# Reading a nanobody interface, change by change

The target is a T9SS type A sorting domain-containing protein from the Bacteroidota/Chlorobiota group: MYINWTCLGEPMGAAYLVVQDELCLNYPKEVQLVSSEIPTDYILEQNYPNPFNPSTNIKYALADDGMVKLAVYNILGEEVAVLVETGQVAGNYAVQFNAADLPSGMYIYRLQTNNFSSIKKLMVIK

The starting binder is a nanobody: QVQLVESGGGLVQAGGSLRLSCAASRSDSIIILMGWYRQAPGKQRELVADIFRGGSSYYADSVKGRFTIARDNAKNTAYLQMNSLKPEDTAVYYCNAVFFDGDLFDLWGQGTQVTVSS

Predicted complex (target, then binder):
Amino acid sequence: MYINWTCLGEPMGAAYLVVQDELCLNYPKEVQLVSSEIPTDYILEQNYPNPFNPSTNIKYALADDGMVKLAVYNILGEEVAVLVETGQVAGNYAVQFNAADLPSGMYIYRLQTNNFSSIKKLMVIK
Amino acid sequence: QVQLVESGGGLVQAGGSLRLSCAASRSDSIIILMGWYRQAPGKQRELVADIFRGGSSYYADSVKGRFTIARDNAKNTAYLQMNSLKPEDTAVYYCNAVFFDGDLFDLWGQGTQVTVSS
């Protein structure tokens, strides 16, 4: 069982259980471990639904343990949300992104680790 | 067609400094992200540092405090200042730039050898 104890950049393991903790207002309320199967590769999946209003899910896979940042940027390259910024063990993950406070339009999300970086676009509609 | 032109590598003694630069040719596409990866012989390629057009930057733990990334958006150029170099920094350094023109695509530089002797 993995438990995520971190807020804003503290390295911690991921939890099997979704812990409802509102103290980290810059993160989604929960990061869900989707599978304990150890991935062979890092993967950033396309968000679904896309386009979306106001919520979408972003799935990713981590091949190694380490610090992880999943953040959203506007097309000018400015950071507009940080969805994950903590230590996570290898595994498969899902994160809900709520964009209710963002204008409609194109955005970019990035999964970033010491060994992997991947960027995809998403579309917010209202 | 957009190309990435890299410069600044070479041989340096431990404790020394090098500055890499990576310039993109003019493009209608916005360059969202610029940075460097490195690959030492027998090892996997790793992200060293990168910087978004808006100024958000990332550094690998192994280089924090020693390397500084910056970009000049008017010149479509990124710079990596590498200070306090160590033999373990020896690698081929590849510039990577991510472009947006309705879709995302990236380009890679040809690679620049950095060799740090003890």

The target site combines strand residues, including Tyr73, Met106, Ile108, Arg110, Gln112, Ile119 and Lys121, with loop residues Ile75 to Glu79, Thr113 and Asn114. Numbering is sequential along each chain and follows no antibody scheme.

Every structure and outcome here is a computational prediction, and none comes from an assay. Each variant changes the nanobody and is compared with the parent, the best design so far.

## 1. F52Y

In CDR2, Phe52 rests against target Tyr73, Gly77 and Arg110. What does adding a hydroxyl with F52Y do?

It is predicted to impair binding severely, and no reliable complex emerges. The ring may sit too snugly to accommodate an extra polar group. The starting design remains the parent.

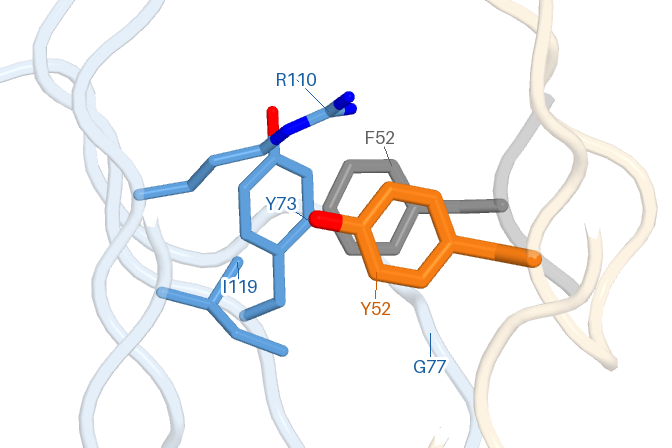
F52Y near target Tyr73, Gly77, Arg110 and Ile119, with the old side chain gray, the new one orange and target residues blue. Dashes in these pictures mark polar contacts in a single prediction; only those that persist from model to model count as bonds in the text.

## 2. S29A and D106S

Neither Ser29 in CDR1 nor Asp106 in CDR3 makes lasting contact with the target. Do S29A and D106S matter?

Together they are predicted to boost binding, and this variant becomes the parent. The new residues also stay clear of the target, so contacts do not explain the gain.

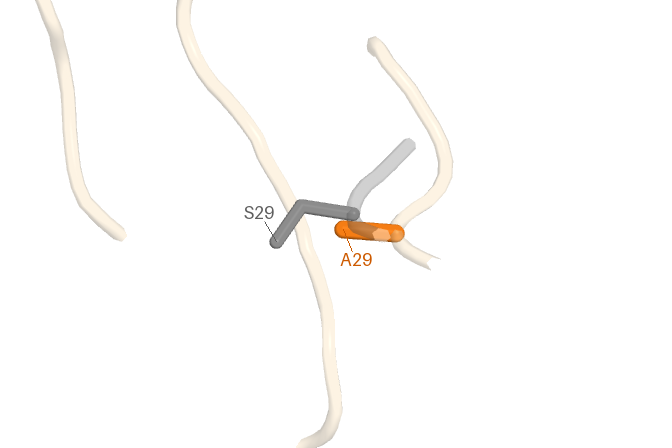
S29A, with no target residue close enough to be drawn.

## 3. L33E and R53I

Leu33 in CDR1 grazes target Arg110 and Ile119, while Arg53 in CDR2 lies against target Leu76. How do L33E and R53I fare?

Predicted binding is greatly diminished, with no dependable placement for the nanobody, so the parent stays. Glutamate could pair with arginine, but may be costly beside a hydrophobic residue. Either change could be responsible.

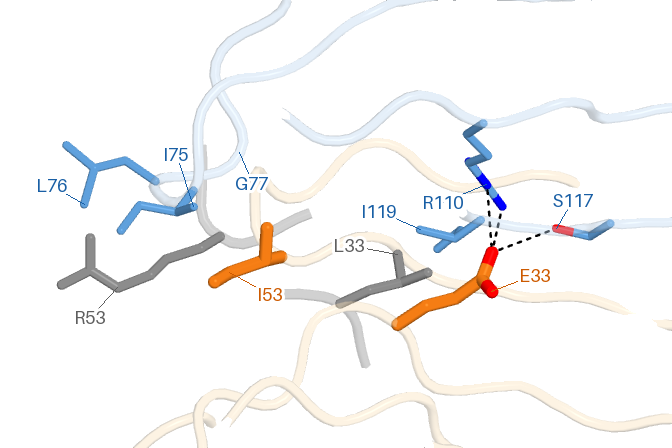
L33E and R53I near target Leu76, Gly77, Arg110 and Ile119.

## 4. Y58F and S106R

Tyr58 in CDR2 leans on target Gln112, and Ser106 has no steady partner. What follows from Y58F and S106R?

The pair is predicted to impair binding and is dropped. Phe58 meets target Arg110 and Gln112, and Arg106 brushes target Ile119. The backbone of binder Gly102 loses its hydrogen bond to target Lys121. The missing hydroxyl may matter, or the added positive charge may disturb CDR3.

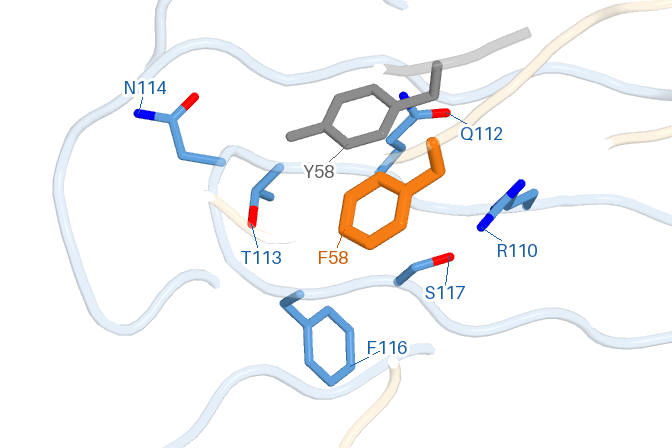
Y58F near target Arg110, Gln112, Thr113 and Asn114.

## 5. G54L and F100I

Gly54 in CDR2 forms a backbone-to-backbone hydrogen bond with target Gly77, and Phe100 in CDR3 covers target Ile75 and Met106. What happens with G54L and F100I?

This variant is predicted to diminish binding sharply, leaving the parent in place. Ile100 keeps the same partners. Leu54 reaches target Leu76 and Glu78, but the backbone bond is gone. Glycine may permit a close approach that a side chain obstructs, though F100I could also contribute.

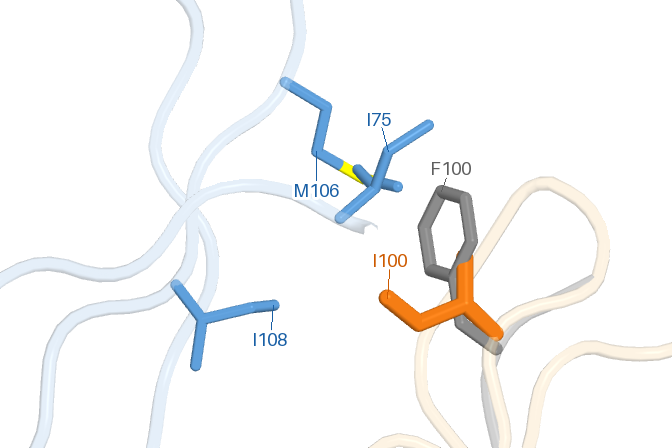
F100I beside target Ile75, Met106 and Ile108.

## 6. F52L, R53S and L104F

In the parent, Phe52 spans target Tyr73, Gly77, Arg110 and Ile119, and Arg53 meets target Leu76. Leu104 in CDR3 nestles among target Ile108, Ile119, Lys120 and Lys121. What comes of F52L, R53S and L104F?

They are predicted to impair binding heavily and are discarded. Leu52 retains only target Tyr73, and Phe104 only target Ile108 and Lys121. Ser53 hydrogen-bonds to the backbone of target Leu76 and Gly77, which apparently cannot offset the thinner packing.

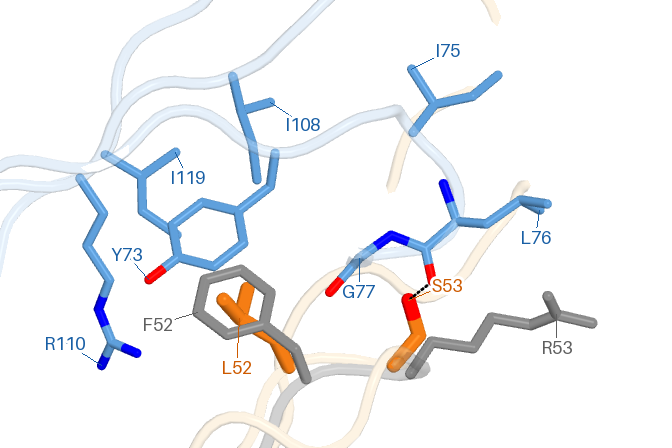
F52L and R53S near target Tyr73, Leu76, Gly77, Arg110 and Ile119.

## 7. I30Y and L33Y

In CDR1, Ile30 just reaches target Ile75, and Leu33 skims target Arg110 and Ile119. How does the interface respond to I30Y and L33Y?

Binding is predicted to diminish, so neither is kept. Tyr30 hydrogen-bonds to the backbone of target Ile75, and Tyr33 settles on target Ile119. However, binder Phe52 loses that same isoleucine, and CDR3 loses contacts with target Lys120 and Lys121. The larger rings may displace their neighbors.

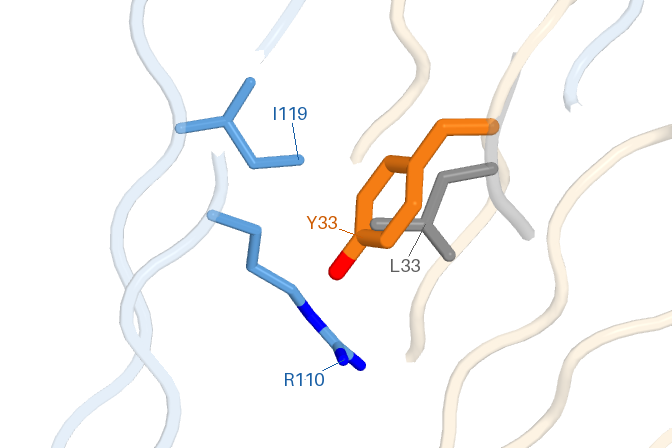
L33Y beside target Arg110 and Ile119.

## 8. L33N, D103T and F105Y

Leu33 lightly touches target Arg110 and Ile119. In CDR3, Asp103 forms a salt bridge with target Lys121, while Phe105 has no stable contact. What do L33N, D103T and F105Y do together?

They are predicted to impair binding drastically, yield no credible complex and are set aside. Threonine cannot supply the charge for a salt bridge, a plausible cause that the other changes leave unproven.

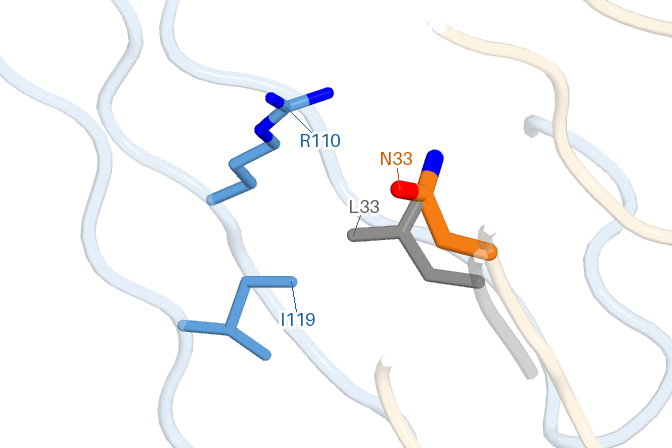
L33N beside target Arg110 and Ile119.

## 9. V98L

Val98 in CDR3 has no consistent target contact in the parent. Does lengthening it with V98L make a difference?

The change is predicted to improve binding, making this the new parent. Leu98 only grazes target Ile108, but its surroundings shift. Binder Phe52 trades target Ile119 for Ile108, and binder Tyr58 gains hydrogen bonds to the backbone of target Thr113 and Asn114. Despite lost contacts at binder Ile32 and Gly102, the longer side chain may seat the nanobody better.

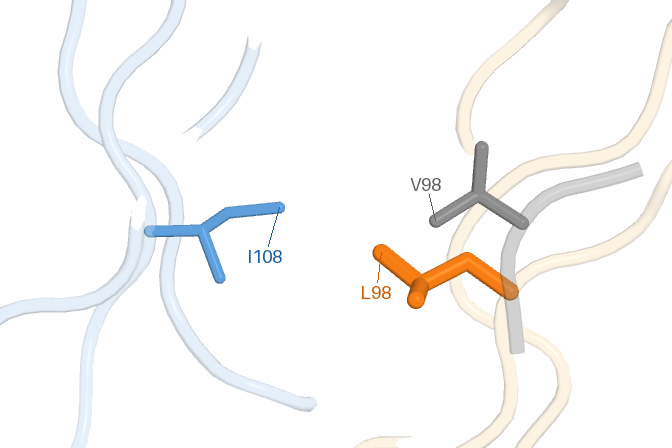
V98L beside target Ile108.

## 10. D50L and Y58R

Asp50 in CDR2 forms a salt bridge with target Arg110. Tyr58 lies against target Arg110 and Gln112 and bonds to the backbone of target Thr113 and Asn114. Where do D50L and Y58R lead?

A steep loss of binding is predicted, with no trustworthy pose, and the parent stands. Removing a negative charge and adding a positive one beside the target's arginine probably turns attraction into repulsion.

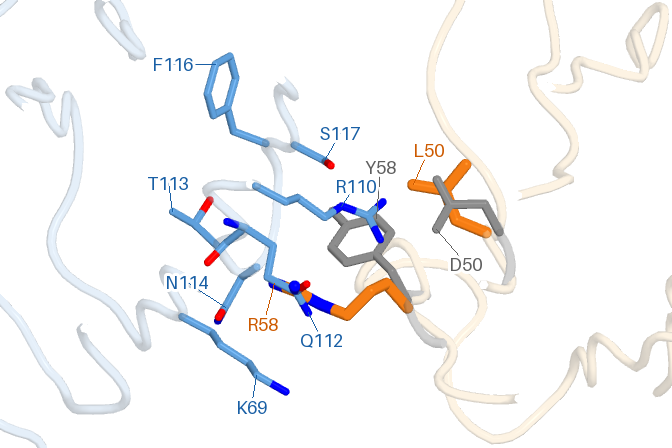
Y58R and D50L laid onto the parent's pose, near target Arg110, Gln112, Thr113 and Asn114.

## 11. L33N and D103G

Leu33 still brushes target Arg110 and Ile119, and Asp103 pairs with target Lys121. What is the effect of L33N with D103G?

The combination is predicted to diminish binding greatly and is not retained. Asn33 skims only the arginine, and Gly103 has no steady partner. The lost salt bridge is again a suspect, but so is L33N, which variant 8 shares.

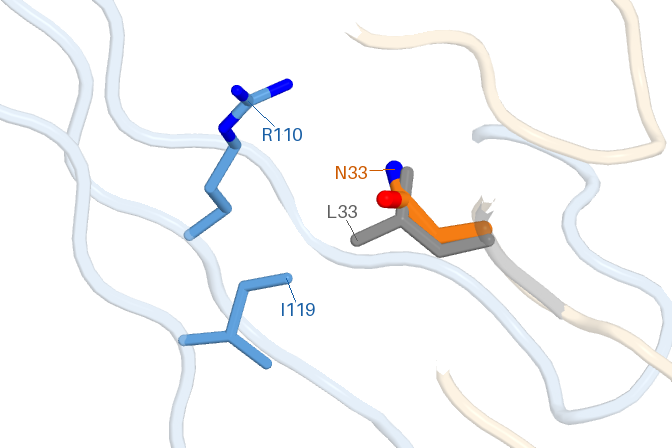
L33N near target Arg110 and Ile119.

## 12. R53Y

Arg53 now both rests on target Leu76 and hydrogen-bonds to its backbone. How does R53Y compare?

It is predicted to impair binding strongly, so arginine stays. Tyr53 still touches the leucine but lacks the hydrogen bond, and binder Gly54 loses its bond to target Gly77. Arginine's long, flexible side chain probably helps align the two loops.

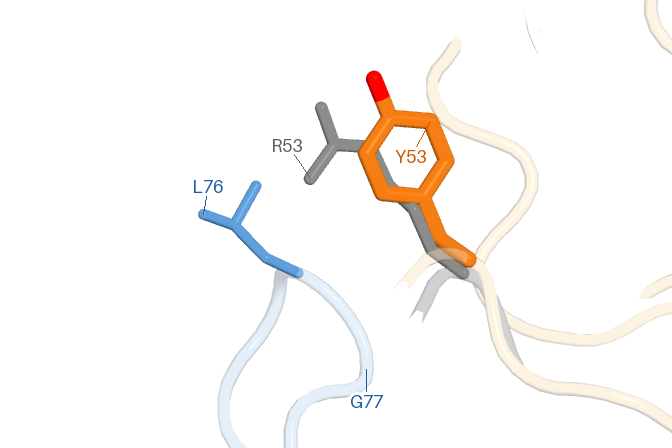
R53Y beside target Leu76 and Gly77.

## 13. L98V and D103H

Leu98 sits at the edge of target Ile108, and Asp103 holds target Lys121. What results from L98V and D103H?

Binding is predicted to be much diminished, and the parent is unchanged. Val98 meets target Ile119, binder Tyr58 loses its backbone partners, and His103 merely brushes the lysine. Undoing V98L probably explains part of the drop, and replacing the acid with mostly neutral histidine the rest.

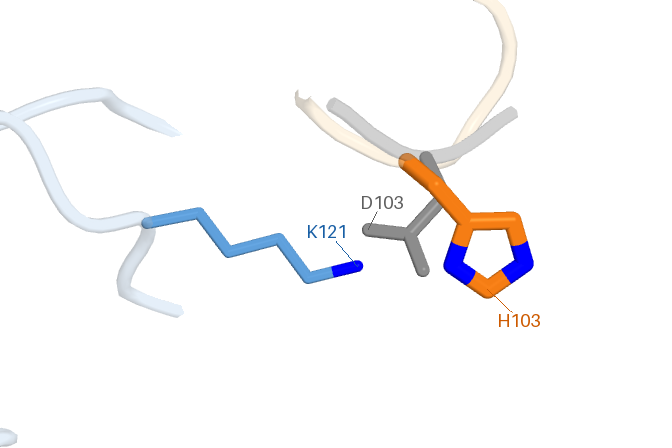
D103H beside target Lys121, with the parent laid onto the new pose.

## 14. G54Y

Gly54 bonds through its backbone to target Gly77. What does G54Y do on its own?

This change is predicted to impair binding severely and is left behind. Like leucine earlier, tyrosine contacts target Leu76 and Glu78 while the backbone bond disappears. Bulk here seems enough to spoil the fit between the loops.

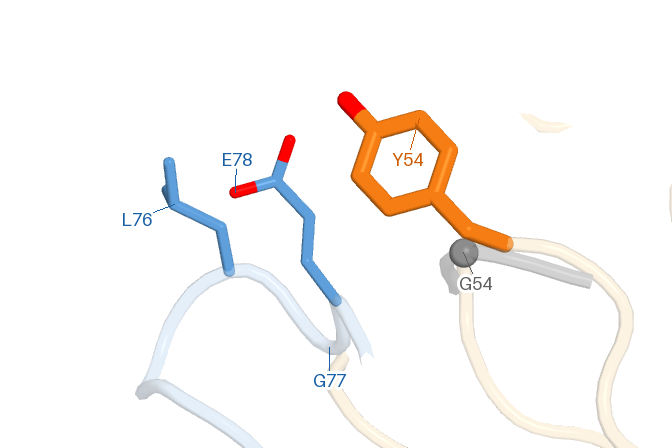
G54Y near target Leu76, Gly77 and Glu78.

## 15. S56T, S57I and F100Y

In CDR2, Ser56 faintly touches target Lys69, Tyr73 and Glu79, and Ser57 grazes target Gln112. Phe100 lies over target Ile75 and Met106. How do S56T, S57I and F100Y fare?

The set is predicted to boost binding and is carried forward. Thr56 presses against target Tyr73, Ile57 has no lasting contact, and Tyr100 keeps its predecessor's partners. Binder Leu98 gains target Ile119, although binder Tyr58 loses its hydrogen bonds to the target backbone. Threonine's extra methyl may improve packing, but no single change can take the credit.

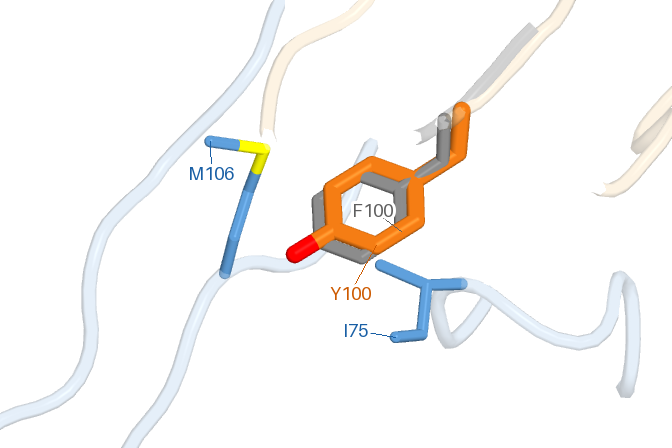
F100Y beside target Ile75 and Met106.

## What this target wants

The best design overall is variant 15: QVQLVESGGGLVQAGGSLRLSCAASRSDAIIILMGWYRQAPGKQRELVADIFRGGTIYYADSVKGRFTIARDNAKNTAYLQMNSLKPEDTAVYYCNALFYDGDLFSLWGQGTQVTVSS

It carries S29A, S56T, S57I, V98L, F100Y and D106S. Its modelled interface is confident, and it is predicted to bind far better than the starting design.

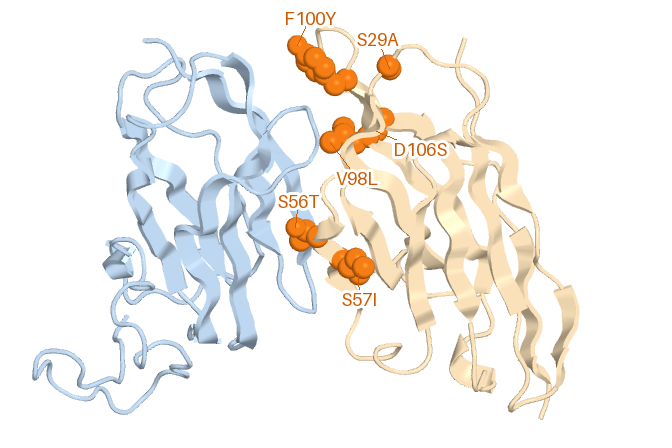
The final complex, with the target pale blue, the binder pale orange and side chains that differ from the start as orange spheres.

The predictions favor an interface carried by CDR2 and CDR3. Single changes give the clearest support for Phe52 against target Tyr73, Gly77 and Arg110, for Arg53 on target Leu76, for Gly54 against target Gly77, and for leucine over valine at binder position 98, near target Ile108 and Ile119.

Combined changes suggest keeping acids at binder positions 50 and 103, opposite target Arg110 and Lys121. They are also consistent with Thr56 on target Tyr73, Tyr58 on target Gln112, an aromatic ring at binder position 100 over target Ile75 and Met106, and Leu104 beside target Ile108.

The predictions disfavor a hydroxyl on the binder's Phe52, tyrosine at 53 and bulk at 54. With less certainty, they argue against replacing Leu33 with polar or larger residues and against removing either salt bridge. New contacts offer little when they come at the expense of these charge pairs or the close backbone fit.